# Interface mutations in a minibinder against an IrrE N-terminal-like domain-containing protein

The target was an IrrE N-terminal-like domain-containing protein.

Target sequence: MACSEKIFNLIKSVYNKVGSLDPIEIAKAYKYNIIYRPIGPTTLGTRIQSCRKTTIILDNNLQEAEQILVPLHEIKHCLMDKGVGTPFLRRYSTFVPISKREAEANEFAMNCLACLYSYDLENLTKYQICDYFNLDYYWSNFI

Starting minibinder sequence: MKKRKLLAPDGELKIVKRGSEIIAIGRFYYDDDDPTNIAVMSHRANGSSWDFSGEILSVEADGNTVTIRVRLRDADPDASYFMFVFER

Co-folded model of the target and the binder:
């Protein structure tokens, strides 16, 4: 797992608390609502936070791995970035520098996704892992 | 993508150092003690490598949990570890 110790410890904490890294199970444990709306194709996910209510909004047309990756990205913000405005997660922002918090959310999401499928990822390079998930090689920067 | 059953942990991973050897000990909700029915993936925090498989030393069932002991392959005494266990 190629992530910062901060994100490693977050993943470990979530895994021990929830018994899973599946974003549906995590959201259930933390009482986050997940809804689907036609916000794409460029915007993949976002969240709305109010006192005691958190809703994660996902695009209707996420591809298979994105259905796991995108809610995990938003879950990291729900866990660690309360009250902080963060950009919507957008497809293919390769030439725009991202904030430390956005990089951390990507790191959390990609490493959780890789953990969920790690049995099938043994001995793959980070680029081959992206190919396995049908993800842009942008995501190789976070594992 | 093939979704596999990830076993839920029961408590935190224990790390035991015996000389140069590092042994990870984890307990998981499962009731089968045949090591051929599981795959173990051990990970470390320092980001130097991805998806370390260790040698399974024992799988011992006790009711609805199993205790799994794994010798870690590329030991780093300063690293933090955790373990994922999949049903084959």

All structures and outcomes described here came from computational prediction, not from laboratory measurement.

## Binder residues near target Tyr15 and Met1

Round 1 combined L6Y and P9I, and the variant was predicted to bind far more weakly than the parent sequence. In the binder's N-terminal loop, Leu6 had rested against target Tyr15, and Pro9 against Tyr15 and Gly19. The variant could not be placed reliably on the target. A bulkier residue 6 or the loss of proline's rigidity may have disturbed the loop.

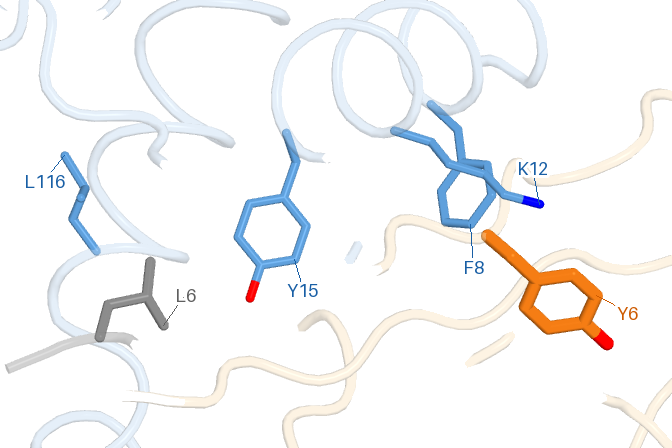
L6Y overlaid on the earlier pose near target Phe8, Lys12, Tyr15 and Leu116, with the old side chain gray, the new one orange and target residues blue. In every panel, a dashed line is a polar contact in that particular model; only those that persist from model to model count as bonds in the text.

With S49R and Y81K in round 2, predicted affinity decreased sharply. The binder's loop residue Ser49 had formed a backbone hydrogen bond with target Met1, while Tyr81, in the sixth strand, only grazed target Phe8 and Lys12. No dependable complex emerged. Two added positive charges may have been unwelcome near the target's amino terminus and Lys12.

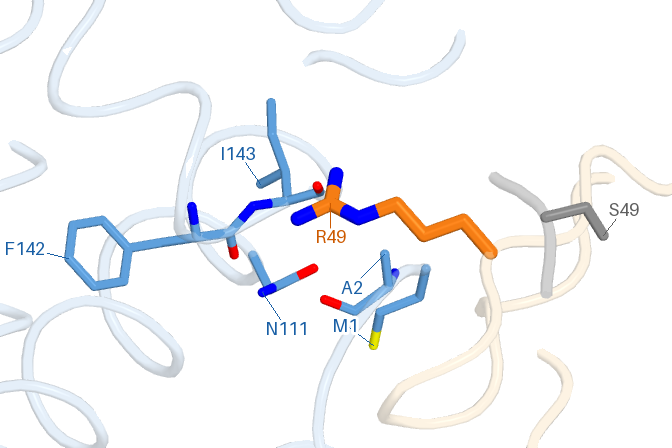
S49R overlaid on the earlier pose near target Met1, Ala2, Asn111, Phe142 and Ile143.

Round 3 introduced F28Y and R44K, a pair predicted to be harmless but no improvement. Both conservative mutations kept their marginal contacts, binder residue 28 with target Tyr15 and residue 44 with target Met1 and Phe8. Binder Met41 and Phe86 lost contact with target Ser118 and Leu116, respectively, at no evident cost. The parent sequence was retained.

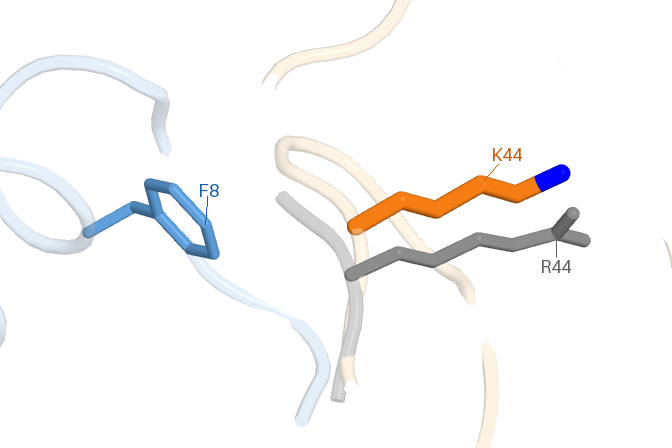
R44K beside target Phe8.

## The target's Phe8 patch and the binder's strands

In round 4, R44M and F82I increased predicted affinity and were carried forward. Where Arg44 had skimmed the surface from the binder's third strand, Met44 packed against target Cys3, Phe8, Ile11 and Asn111. Ile82, in the sixth strand, kept the phenylalanine's contacts with target Phe8, Ile11 and Lys12 and exchanged Met1 for Tyr15. Binder Ser80 also gained a hydrogen bond to target Lys12. Aliphatic side chains plausibly suited this largely nonpolar patch.

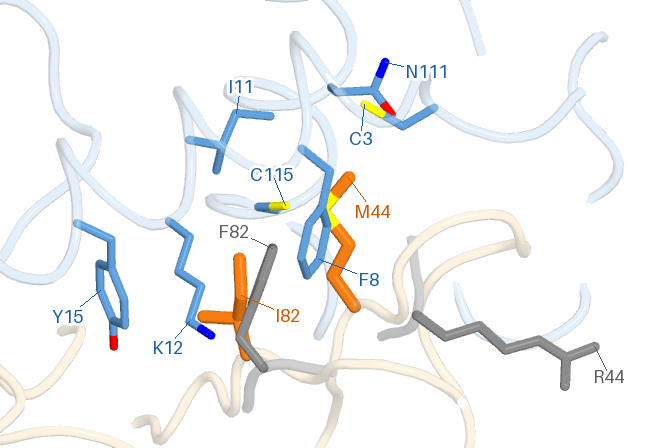
F82I and R44M among target Cys3, Phe8, Ile11, Lys12, Tyr15, Asn111 and Cys115.

Round 5 tested M44Q with S80T, which together were predicted to be harmful. Binder Gln44 gave up the methionine's packing and only brushed target Phe8. Thr80, in a binder loop, still met Phe8 but lacked the serine's hydrogen bond to target Lys12. Binder Trp50 changed partners, and Ile82 lost target Ile11. Either mutation could have loosened the fit.

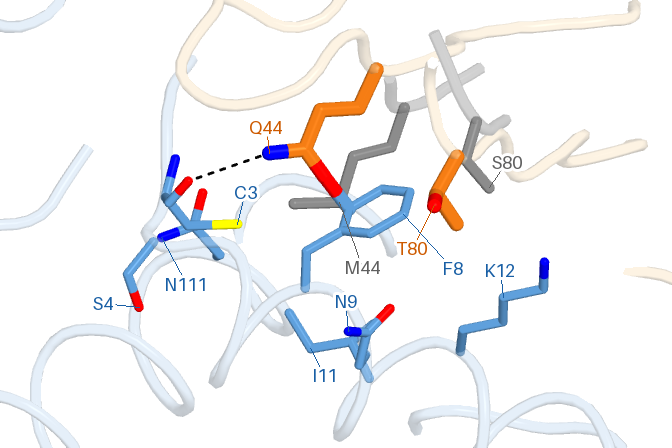
S80T and M44Q near target Cys3, Ser4, Phe8, Asn9, Ile11, Lys12 and Asn111.

The A39L and M41I variant of round 6 was predicted to bind much more weakly. Both mutations lay in the binder's third strand, where Ala39 had touched target Tyr119 and Met41 had no persistent partner in this parent sequence. The variant's placement was uncertain, although leucine may have needed more room than the alanine site offered.

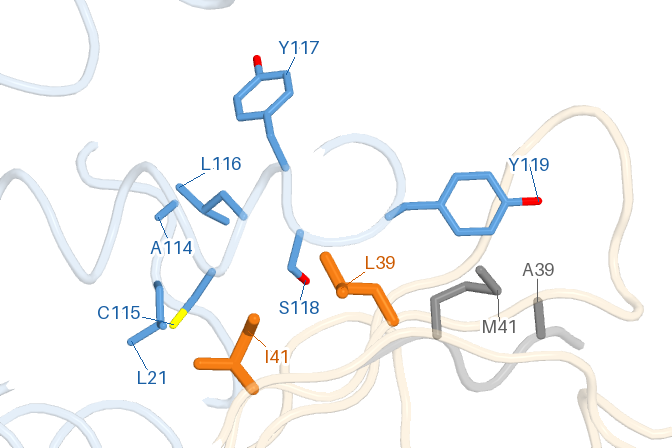
A39L and M41I overlaid on the earlier pose near target Leu21 and Ala114 through Tyr119.

Round 7 made M44R and E55K, and the result was predicted to bind more tightly, becoming the parent sequence. The restored Arg44 merely grazed target Met1 and Phe8, and binder residue 55, in the fourth strand, had no lasting target contact in either form. Elsewhere, binder His43 reached target Met1 and the Tyr81 backbone hydrogen-bonded to target Lys12. Contacts at the mutated sites did not explain the gain, but Met44's packing was evidently dispensable.

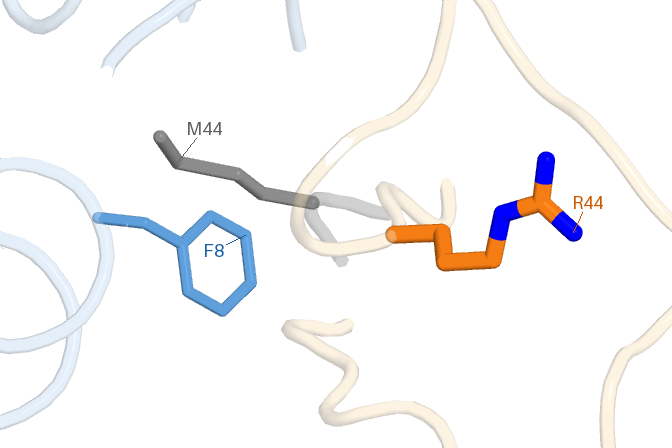
M44R beside target Phe8, with the old binder overlaid on the new pose.

## The target's Leu116 to Asp120 segment and Tyr15 helix

R4L and M83N, in round 8, caused a large decrease in predicted affinity. The binder's loop residue Arg4 had lain against target Tyr119 and formed a salt bridge with Asp120. Leucine could not pair with that acid and scarcely reached Tyr119. In the binder's sixth strand, residue 83 lost its backbone hydrogen bond to target Tyr15. Both polar links may have mattered.

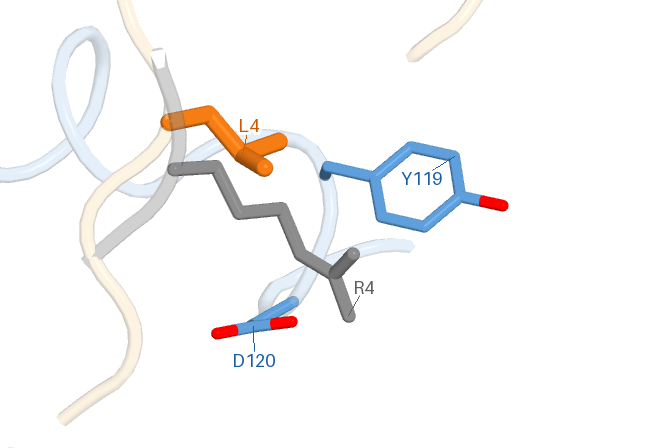
R4L beside target Tyr119 and Asp120.

Round 9 paired two binder loop mutations, K3F and D51A, and was predicted to weaken binding. Lys3 had made only slight contact with target Asp22 and Tyr117, whereas Phe3 packed against both, plus Ile68 and Leu116. However, Ala51 lost the aspartate's contact with target Glu122, and binder Trp50 lost target Met1 and Ile129. Removing a positive charge near Asp22, or disturbing the Trp50 loop, may have outweighed the added packing.

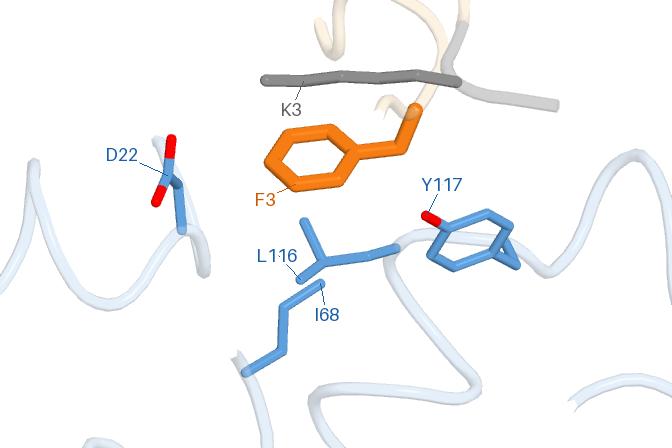
K3F among target Asp22, Ile68, Leu116 and Tyr117.

In round 10, E12R with I82L lowered predicted affinity. Binder Glu12 had sat in a loop at the fringe of target Lys12 and Asn16, and arginine kept only a faint contact with Asn16. Leu82 met the same target residues as Ile82, namely Phe8, Lys12 and Tyr15, but the backbone bond from binder Tyr81 to Lys12 disappeared. Charge repulsion near Lys12 or leucine's weaker preference for strands could have been responsible.

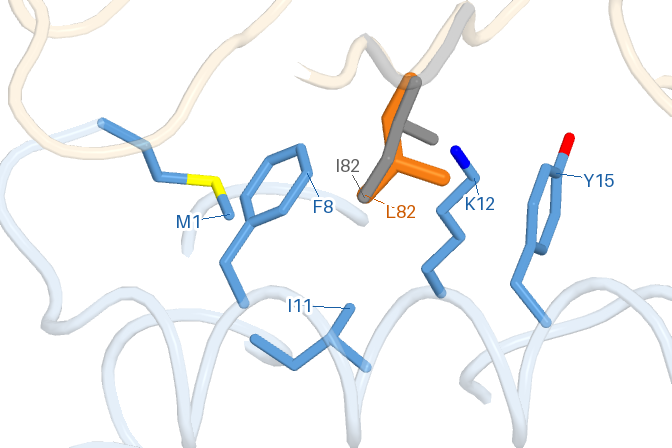
I82L near target Met1, Phe8, Ile11, Lys12 and Tyr15.

Round 11 brought L6V and F86M, which were predicted to be helpful and entered the parent sequence. Binder Val6 preserved the contact with target Tyr15. Met86, in the sixth strand, kept target Tyr119 and released Leu116, which binder Phe84 picked up. Binder His43 gained target Cys115, and the backbone hydrogen bond to Tyr15 passed from binder Met83 to Val85. Slimmer nonpolar side chains may have let the sheet settle more closely.

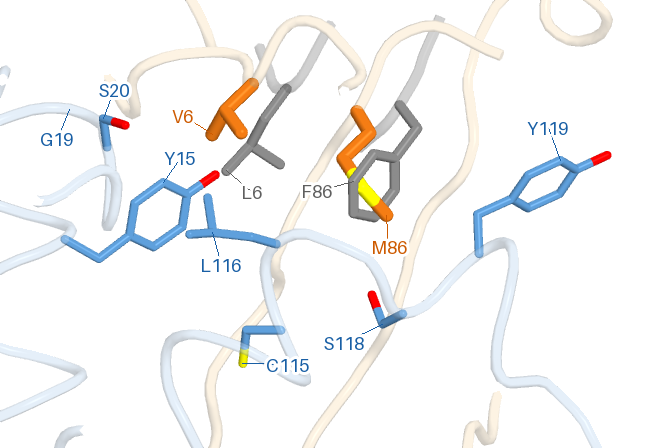
F86M and L6V near target Tyr15, Gly19, Ser20, Cys115, Leu116, Ser118 and Tyr119.

## The binder's central loop and outer contacts

After R44Y and R88Q in round 12, the binder was predicted to bind more weakly. In this parent sequence, Arg44 had formed a backbone hydrogen bond with target Met1, but Tyr44 made no sustained contact. Binder Trp50 took over that bond while losing target Ala114 and Ile129. At the binder's C-terminus, Gln88 kept the contact with target Tyr119 and added a hydrogen bond, which apparently did not compensate.

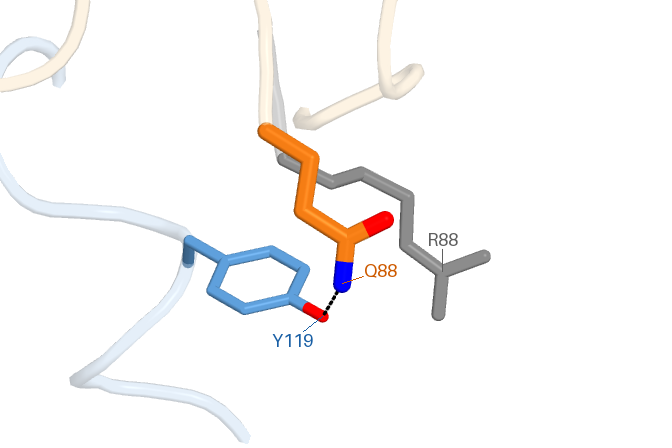
R88Q beside target Tyr119.

Round 13 combined R4F and W50K and was predicted to be very harmful. Binder Phe4 lay against target Tyr119 and Asp120 but could not form the salt bridge. Lys50 lost all of the tryptophan's packing against target Ala114, Cys115 and Ile129, a nonpolar surface poorly suited to a charge. Binder Phe84 also lost target Leu116, and Val85 its bond to Tyr15.

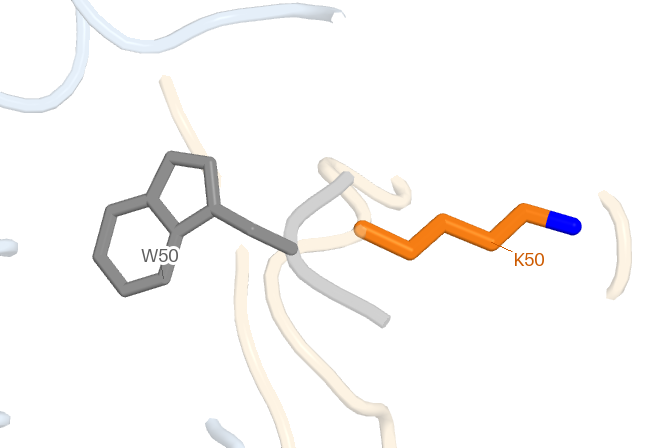
W50K, with the old binder overlaid on the new pose and no target residue close enough to draw.

For F28L and A45G in round 14, predicted affinity fell steeply. Binder Leu28, in the second strand, lost the phenylalanine's slight contact with target Tyr15, and Gly45 lost the alanine's contact with target Phe8. The binder shifted, and its Ala39, Met41 and His43 gave up target contacts. A more flexible loop at residue 45 or poorer packing around residue 28 may have allowed the movement.

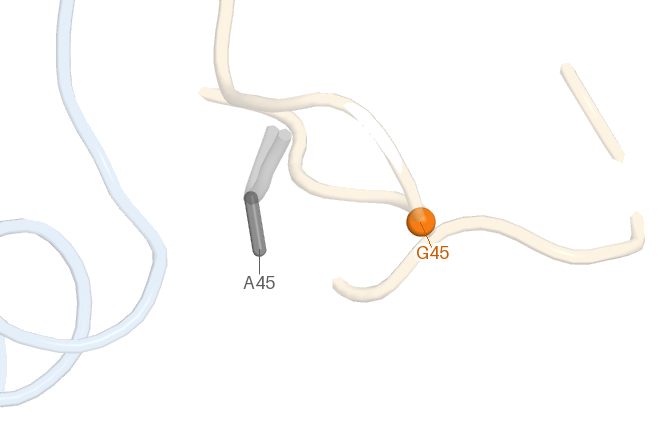
A45G, with the old binder overlaid on the new pose and no target residue close enough to draw.

Round 15 tested A45V and V85A, again predicted to weaken binding greatly. Although larger than alanine, binder Val45 did not hold target Phe8. Binder Ala85 lost the backbone hydrogen bond to target Tyr15, perhaps because alanine supports a strand less well than valine. Contacts along the binder's third strand also rearranged.

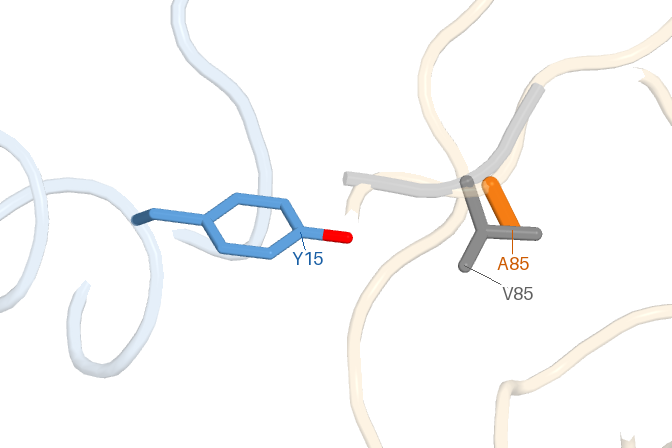
V85A beside target Tyr15.

In round 16, A45D and M86D produced a major decrease in predicted affinity. Binder Ala45 and Met86 had rested against target Phe8 and Tyr119, respectively, and the variant had no well-defined binding mode. Carboxylates beside these aromatic rings would probably have been costly to remove from water.

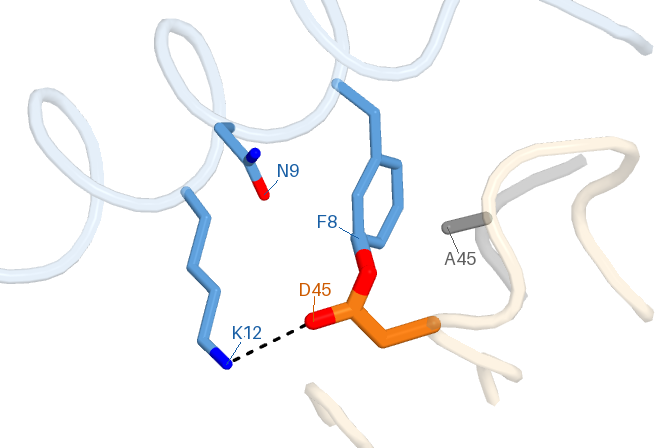
A45D near target Phe8, Asn9 and Lys12.

The P9T and G47Y variant of round 17 was predicted to bind far more weakly. Binder Pro9 had packed against target Tyr15 and Asn16, while Gly47 lay lightly against target Met1 and Ala2. No trustworthy placement was obtained. Replacing proline and glycine may have altered the shapes of both binder loops.

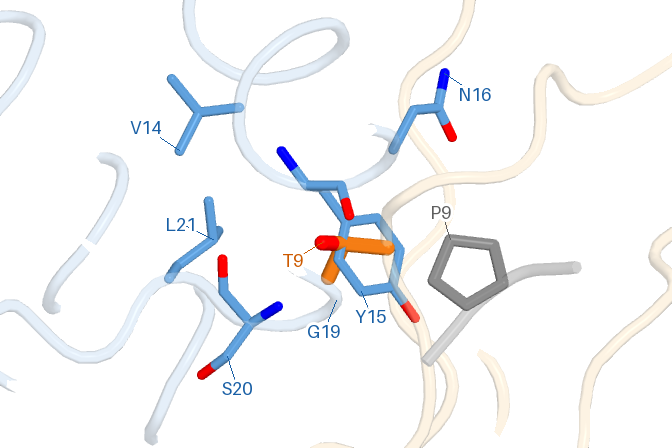
P9T overlaid on the earlier pose near target Val14, Tyr15, Asn16, Gly19, Ser20 and Leu21.

## The interface as a whole

The best design came from round 11 and carried L6V, E55K, F82I and F86M. It was predicted to bind far more tightly than the starting minibinder, with a confidently modelled interface.

Final sequence: MKKRKVLAPDGELKIVKRGSEIIAIGRFYYDDDDPTNIAVMSHRANGSSWDFSGKILSVEADGNTVTIRVRLRDADPDASYIMFVMER

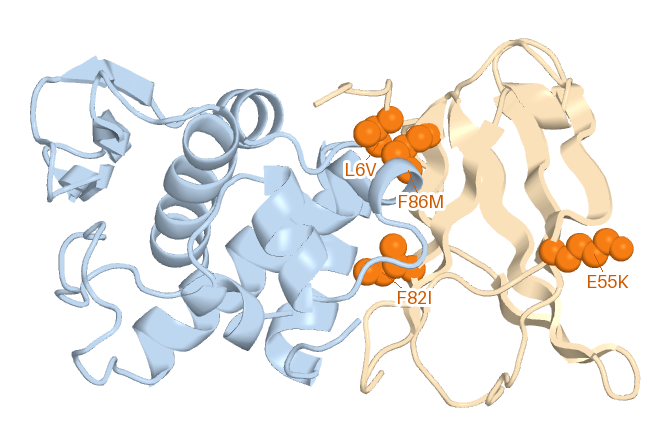
The final complex, with the target pale blue, the binder pale orange and side chains that differ from the start as orange spheres.

The predictions favored nonpolar cover for the target helix bearing Phe8, Ile11, Lys12 and Tyr15, supplied by binder Val6, Pro9, Ala45, Ile82 and Phe84. Hydrogen bonds supplemented it, from binder Ser80 and the Tyr81 backbone to target Lys12, and from the Leu7 and Val85 backbones to Tyr15. Along target Ala114 to Tyr119, they favored large aromatics at binder positions 50 and 84, a small residue at 39 and methionine at 86. At the edges, binder Arg4 and Lys3 paired with target Asp120 and Asp22, while binder His43 and Arg44 held target Met1.

Because every round changed two residues, individual preferences remained inferences. The predictions argued against removing the charge at binder position 4, placing charges at 45, 50 or 86, and replacing Pro9 or Ala45. Extra contacts at a mutated site did not ensure tighter predicted binding, and the favored design used modest side-chain changes that preserved most of the surrounding interface.